# Minibinder mutations against a Kiloniella cupin

The target is a cupin from Kiloniella.

Target sequence: MSDRNVVNLPGALDQVTAHWSPKVLARVNDQFVKIAKIKNELVWHKHDNEDELFYIIKGQLLMQYEDKTIELNEGDMHVVPKGVMHNPVAKEECWIMLVEPVTTAHTGDVITDRTRSLEDQMQT

Starting binder: SLKDLSPEEKKVMKEFLRKENVNYILARNDYRKEREETGSEEAAKKEKEMAAIIAAIEYMLRILNQ

The predicted pose of the binder on its target:
Amino acid sequence: MSDRNVVNLPGALDQVTAHWSPKVLARVNDQFVKIAKIKNELVWHKHDNEDELFYIIKGQLLMQYEDKTIELNEGDMHVVPKGVMHNPVAKEECWIMLVEPVTTAHTGDVITDRTRSLEDQMQT
Amino acid sequence: SLKDLSPEEKKVMKEFLRKENVNYILARNDYRKEREETGSEEAAKKEKEMAAIIAAIEYMLRILNQ
């Protein structure tokens, strides 16, 4: 019997109850694959050393950059480049998958009440 | 001139413009959906008006970020 670690992303997200609280699903080399539900806005931040991939599973995400806003709809993929200030905004609840280096904090170097430790992200 | 604003005035203006940009993007998306579903010429006109406002906001943000 082959032991495959198969993850159904919508099913895993159905069990997530908190917003802005990424959950690690898998590790691929030095990258985590995470899921999250998001609503409203996080905070303006950047990741000096990490690119960050967003994939939209459900809903719409408005990724604000300093001088423009990019619309990400269901099925869209977008990489936020390292070093670039951004602020993710979702008017309605949005379901996302993230791919980012294992070193990444989701609020960058900004500490907020929404910042989760790596231990918390892996235990939930 | 937008370039002559103080740093605090620029900060307040950028925050306002970014918030309004979200509102105009959502409005344009609603008019786009109406146009796509019904063929409404009025919705098409409104969609274009919202797009023009978004472009103007983003132009102003580029100036303020210089």
């Amino acid at each position: 019997m082959s032991d495959r670690n198969v993850v159904n992303l919508p099913g895993a997200l159905d069990q997530v109850t908190a917003h802005w609280s990424p959950k690690v699903l898998a590790r691929v080399n030095d990258q985590f694959v995470k899921i999250a539900k998001i609503k409203n806005e996080l905070v303006w931040h950047k990741h000096d050393n990490e690119d960050e991939l967003f994939y939209i599973i459900k809903g719409q995400l408005l990724m604000q950059y300093e001088d423009k806003t990019i619309e990400l709809n269901e099925g869209d993929m977008h990489v936020v480049p390292k070093g670039v200030m951004h602020n993710p905004v979702a008017k309605e609840e949005c379901w996302i998958m993230l791919v980012e280096p294992v070193t990444t904090a989701h609020t960058g170097d900004v500490i907020t009440d929404r910042t989760r430790s790596l231990e918390d992200q892996m235990q939930t | 001139s937008l370039k002559d604003l103080s740093p605090e005035e620029k900060k307040v203006m950028k925050e306002f413009l970014r918030k309004e940009n979200v509102n105009y993007i959502l409005a344009r998306n609603d008019y786009r959906k109406e146009r796509e579903e019904t063929g409404s010429e009025e919705a098409a006109k409104k969609e274009k008006e919202m797009a023009a406002i978004i472009a103007a906001i983003e132009y102003m943000l580029r100036i303020l970020n210089q």

All structures and binding effects described here are computed predictions, not measurements.

## Helix 2 and the target's E66–K68 loop

The E58Q candidate is predicted to engage the target about as strongly as the starting design, which remains the incumbent. On binder helix 2, either side chain rests against target K68 and hydrogen-bonds to the backbone of target T69. The negative charge therefore seems dispensable, despite the neighboring lysine.

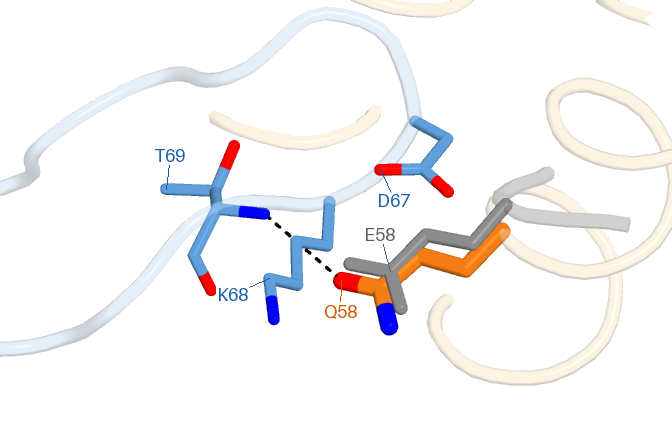
E58Q is shown with the old side chain in gray, the new one in orange, and target D67, K68 and T69 in blue. These views use one predicted model apiece and draw its polar contacts as dashes; the text follows the consensus of the predictions, so the two can differ.

With N65I, the binder is expected to bind more tightly. This helix 2 position trades a hydrogen bond to the backbone of target E66 for packing against target D67. A hydrogen bond that competes with water can be worth little, which may explain the gain. N65I is carried forward.

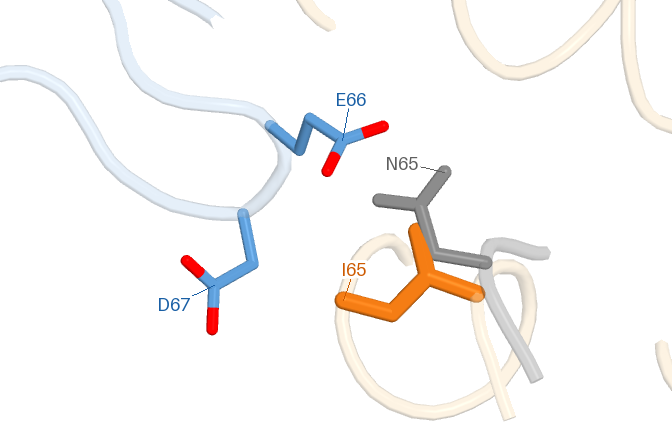
N65I is shown beside target E66 and D67.

## Both helices along the target's loop and strands

R18P is predicted to be very unfavorable for binding. On helix 1, the incumbent's arginine lies against target W44 and E66, hydrogen-bonds to the E66 backbone, and uses its own backbone to bond to target Q64. The proline candidate cannot be placed reliably, plausibly because proline both removes the long side chain and distorts the helix.

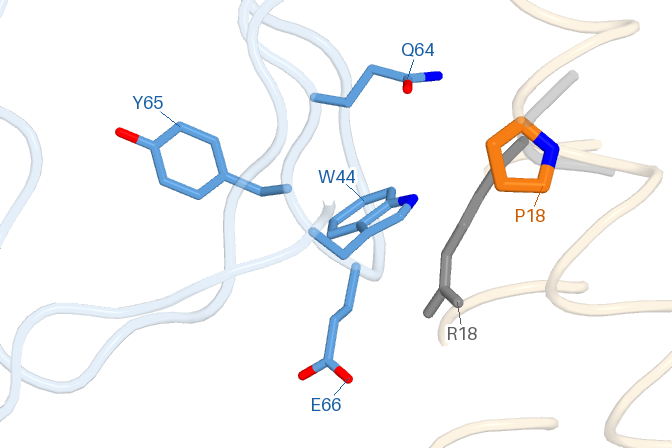
R18P is shown with target W44, Q64, Y65 and E66.

The candidate combining L61P and R62K is modelled as engaging the target far less strongly than the incumbent. The original helix 2 residues both lean on target D67, whereas the mutant has no dependable binding pose. A helical proline is the likelier culprit than a conservative lysine, but neither mutation is tested alone.

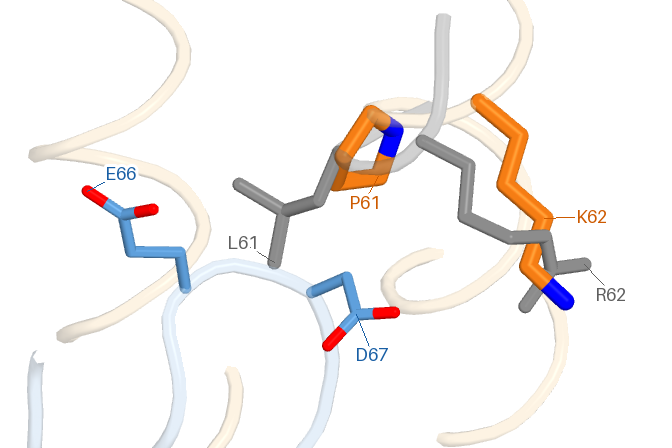
L61P and R62K are shown near target E66 and D67.

With V22S, the binder is expected to bind much less tightly. The helix 1 valine sits against target Q64, and with serine the complex has no well-defined arrangement. A smaller, polar side chain presumably fills this spot poorly.

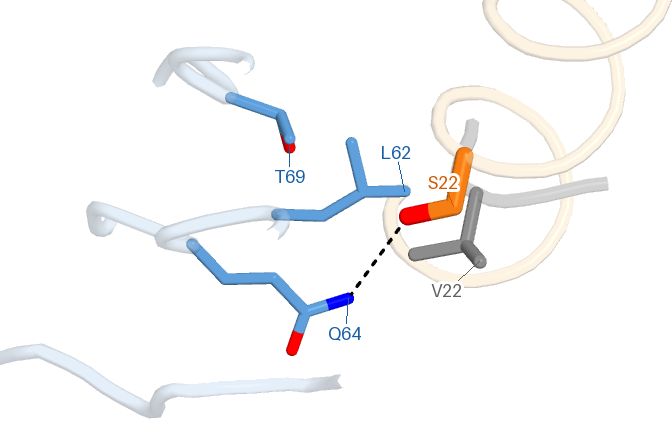
V22S is shown among target L62, Q64 and T69.

E58R is computed to be unfavorable for binding. Arginine still touches target K68, but brings positive charge close to it and loses the bond to the target's T69 backbone. Binder R62 also leaves target D67, and a new hydrogen bond from binder N21 to T69 apparently does not compensate.

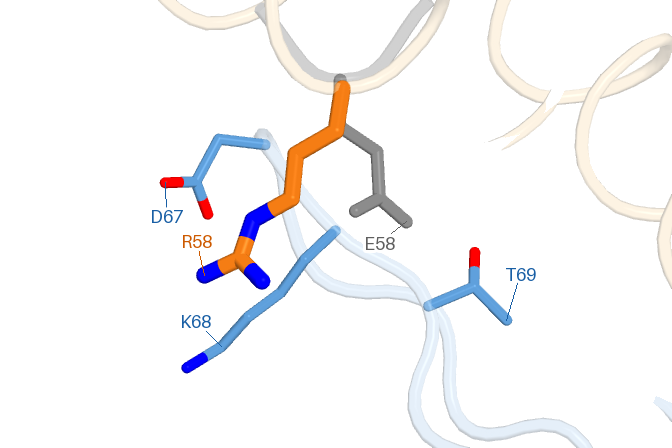
E58R is shown with target D67, K68 and T69.

The I25Y candidate is predicted to engage the target far less strongly than the incumbent. The helix 1 isoleucine nestles among target L62, T69 and E71, while tyrosine touches only T69 and bonds to its backbone. Binder R32 gains a salt bridge to target E71, yet losing the snug aliphatic fit seems to matter more.

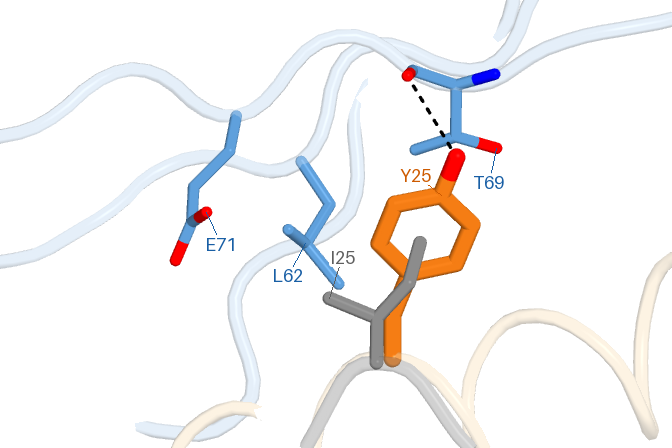
I25Y is shown among target L62, T69 and E71.

With I65H, the binder is expected to bind less tightly. Histidine lies against target E66 instead of D67, where the isoleucine rests. Since isoleucine also outranks asparagine, this position appears to prefer nonpolar packing, even beside an acidic loop.

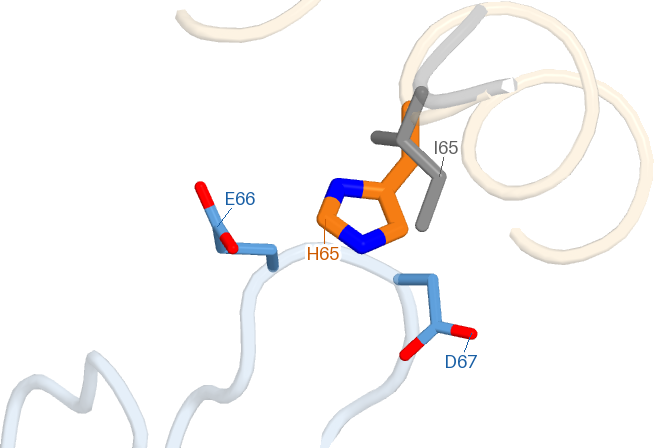
I65H is shown beside target E66 and D67.

R18F is predicted to be unfavorable for binding. Phenylalanine preserves the packing against target W44 and E66 and the backbone bond to target Q64, but loses the hydrogen bond to the E66 backbone. Bulk alone seems an incomplete substitute for arginine's charged, hydrogen-donating tip.

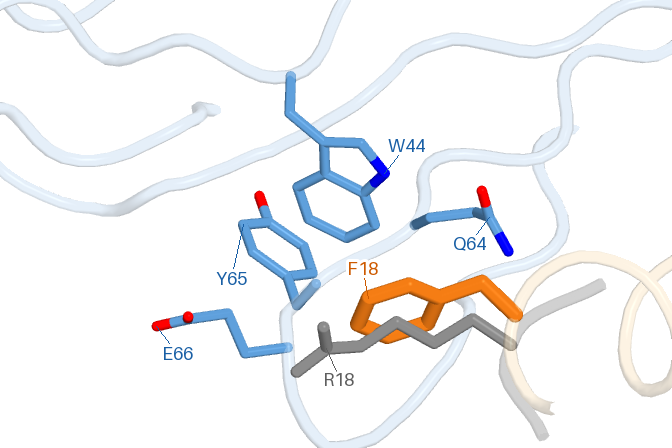
R18F is shown with target W44, Q64, Y65 and E66.

The N21E candidate is modelled as engaging the target about as strongly as the incumbent, so it is not kept. On helix 1, asparagine only grazes target T69, while glutamate hydrogen-bonds to it. The cost of taking water away from a carboxylate may cancel that gain.

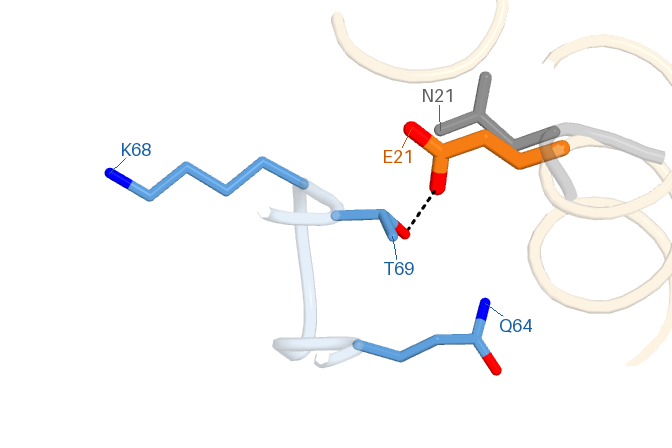
N21E is shown near target Q64, K68 and T69.

With R28P, the binder is expected to bind far less tightly. The incumbent's arginine forms a salt bridge from helix 1 to target E71, and the mutant yields no trustworthy placement. The lost charge pair and a disrupted helix could each contribute.

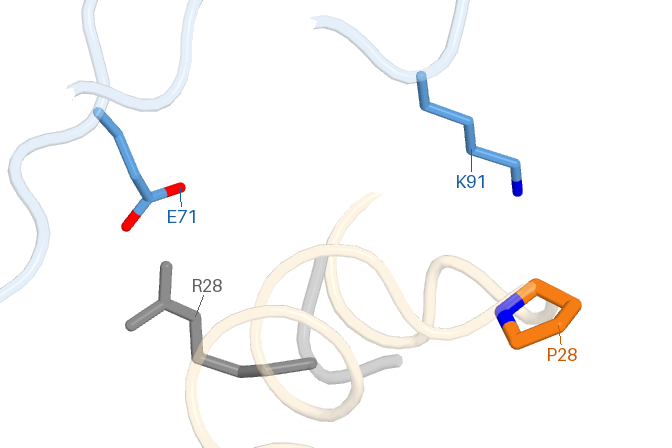
R28P is laid onto the earlier design's pose, beside target E71 and K91.

E58W is computed to be unfavorable for binding. Tryptophan stays against target K68 but, like arginine, loses the bond to the target's T69 backbone, and binder R62 again leaves target D67. Binder N21 and N29 gain hydrogen bonds to target T69 and Q60, respectively. Taken together, the position 58 candidates suggest that glutamate's size and backbone bond are what count.

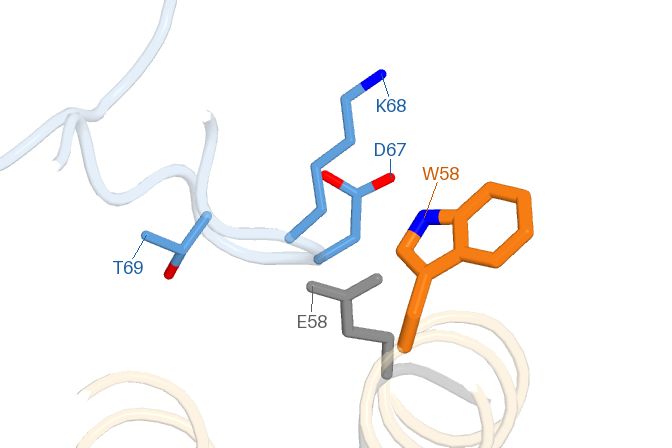
E58W is shown with target D67, K68 and T69.

## Helix 1 around target Q60, E71 and K91

The N29E candidate is predicted to engage the target much less strongly than the incumbent. The helix 1 asparagine hydrogen-bonds to target E71. Glutamate replaces that bond with a close approach of negative charges, so repulsion is the likely cause.

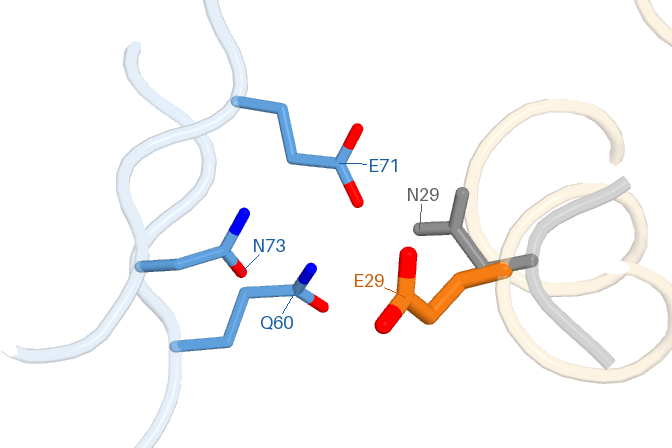
N29E is shown near target Q60, E71 and N73.

With L26Y, the binder is expected to bind more tightly, and this candidate becomes the incumbent. On helix 1, tyrosine keeps leucine's contacts with target L62 and K91 and adds a hydrogen bond to the K91 backbone. The benefit probably comes from adding a polar anchor without giving up packing.

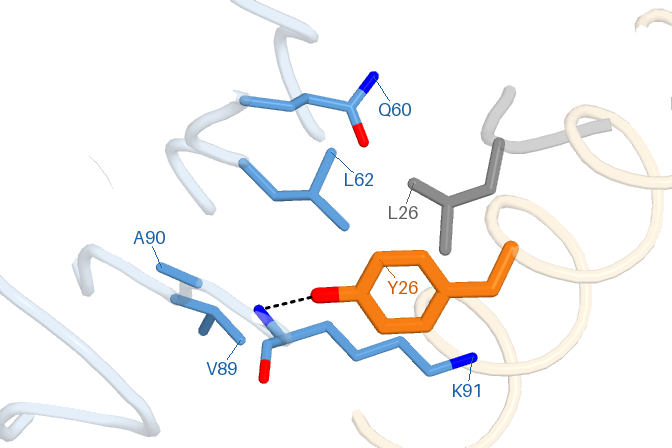
L26Y is shown with target Q60, L62, V89, A90 and K91.

N29S with A56S is predicted to be highly favorable for binding, and both are carried forward. Binder S29 hydrogen-bonds to target Q60 instead of E71, while binder R32 gains a salt bridge to E71, perhaps because serine leaves it room. Binder R18 loses its backbone bond to target Q64. Position 56, on helix 2, has no lasting target contact before or after. The contacts thus point to N29S, but the credit belongs to the pair.

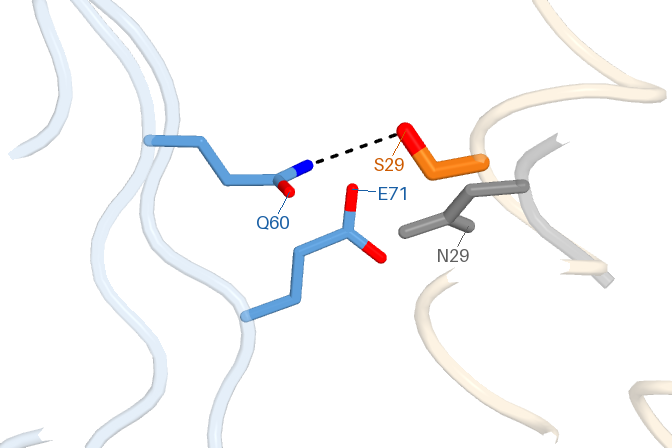
N29S is shown beside target Q60 and E71.

The S29L candidate is modelled as engaging the target less strongly than the incumbent. Leucine presses against target E71 and gives up the bond to target Q60. Binder R18 and N21 gain hydrogen bonds to target Q64 and T69, respectively, and binder E58 now touches target D67. Even so, a small, neutral, polar residue appears to suit position 29 better.

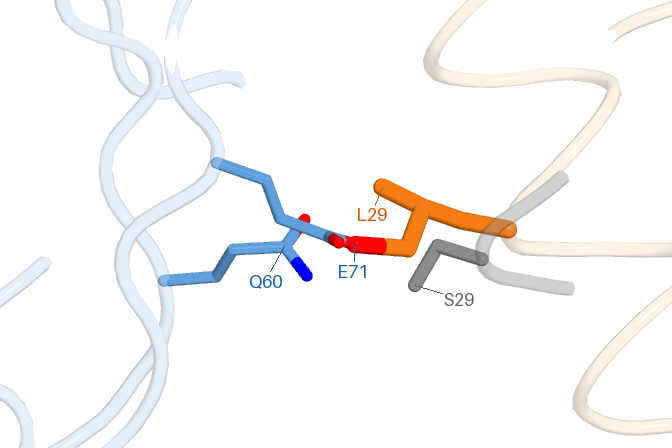
S29L is shown beside target Q60 and E71.

## Helix 1 across target L62, T69 and E71

With N21E, now tried on the updated incumbent, the binder is expected to bind about as tightly. Where asparagine merely brushes target T69, glutamate packs against it and bonds to its side chain and backbone. Binder R18 also regains its backbone bond to target Q64. These richer contacts do not explain the flat result, and N21 stays.

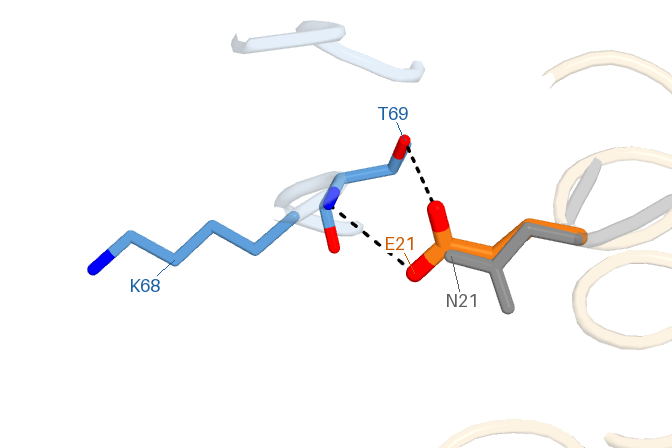
N21E is shown near target K68 and T69.

R32Y is computed to be unfavorable for binding. The helix 1 arginine pairs with target E71, whereas tyrosine finds no consistent partner. Binder I65 also loses contact with target E66. This suggests that the salt bridge makes a useful contribution.

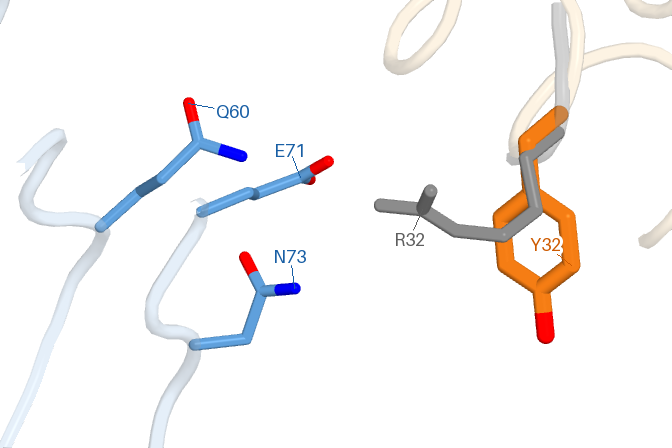
R32Y is shown with target Q60, E71 and N73.

The candidate combining V22N and I25N is predicted to engage the target far less strongly than the incumbent. Binder N22 keeps valine's contacts with target L62 and Q64 and adds a hydrogen bond to Q64. Binder N25 still touches target L62 and T69 but loses E71. Elsewhere, binder N21 bonds to T69 and binder E58 meets target D67. Burying polar amides beside a leucine is probably costly, though the mutations' effects cannot be separated.

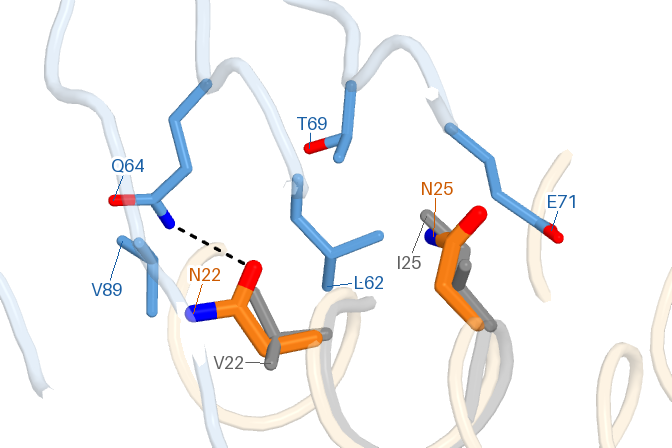
V22N and I25N are shown among target L62, Q64, T69, E71 and V89.

## The whole interface

The best design carries L26Y, N29S, A56S and N65I, and its predicted binding is far better than the starting design's, with a confidently modelled interface.

Final binder: SLKDLSPEEKKVMKEFLRKENVNYIYARSDYRKEREETGSEEAAKKEKEMAAIIASIEYMLRILIQ

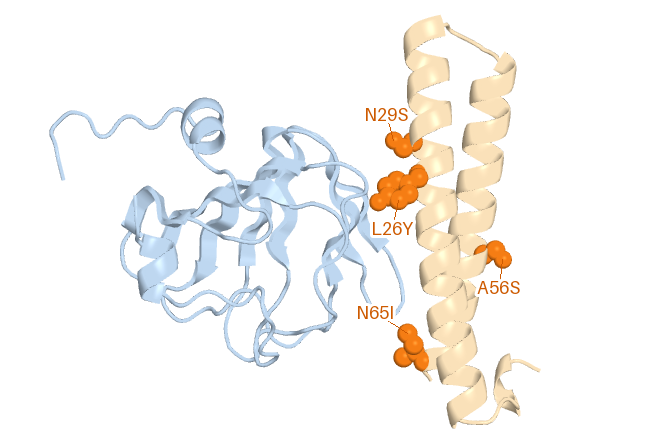
The final complex is shown with the target in pale blue, the binder in pale orange, and side chains that differ from the start as orange spheres.

On binder helix 1, the predictions favor branched nonpolar residues at 22 and 25 around target L62, and a tyrosine at 26 that also reaches the target's K91 backbone. They favor arginine at 18 against target W44 and E66, and at 28 and 32 facing target E71. Binder position 29 does best as a serine bonded to target Q60, tested only alongside S56.

On binder helix 2, they favor glutamate or glutamine at 58 for the target's T69 backbone, and isoleucine at 65, joining L61 and R62 against target D67.

The predictions argue against prolines in the contacting helices, polar replacements in the 22 and 25 patch, a large aromatic at 25 or 58, and like charges beside target K68 or E71. An extra hydrogen bond alone, as at binder position 21, need not help, so preserve the nonpolar fit first.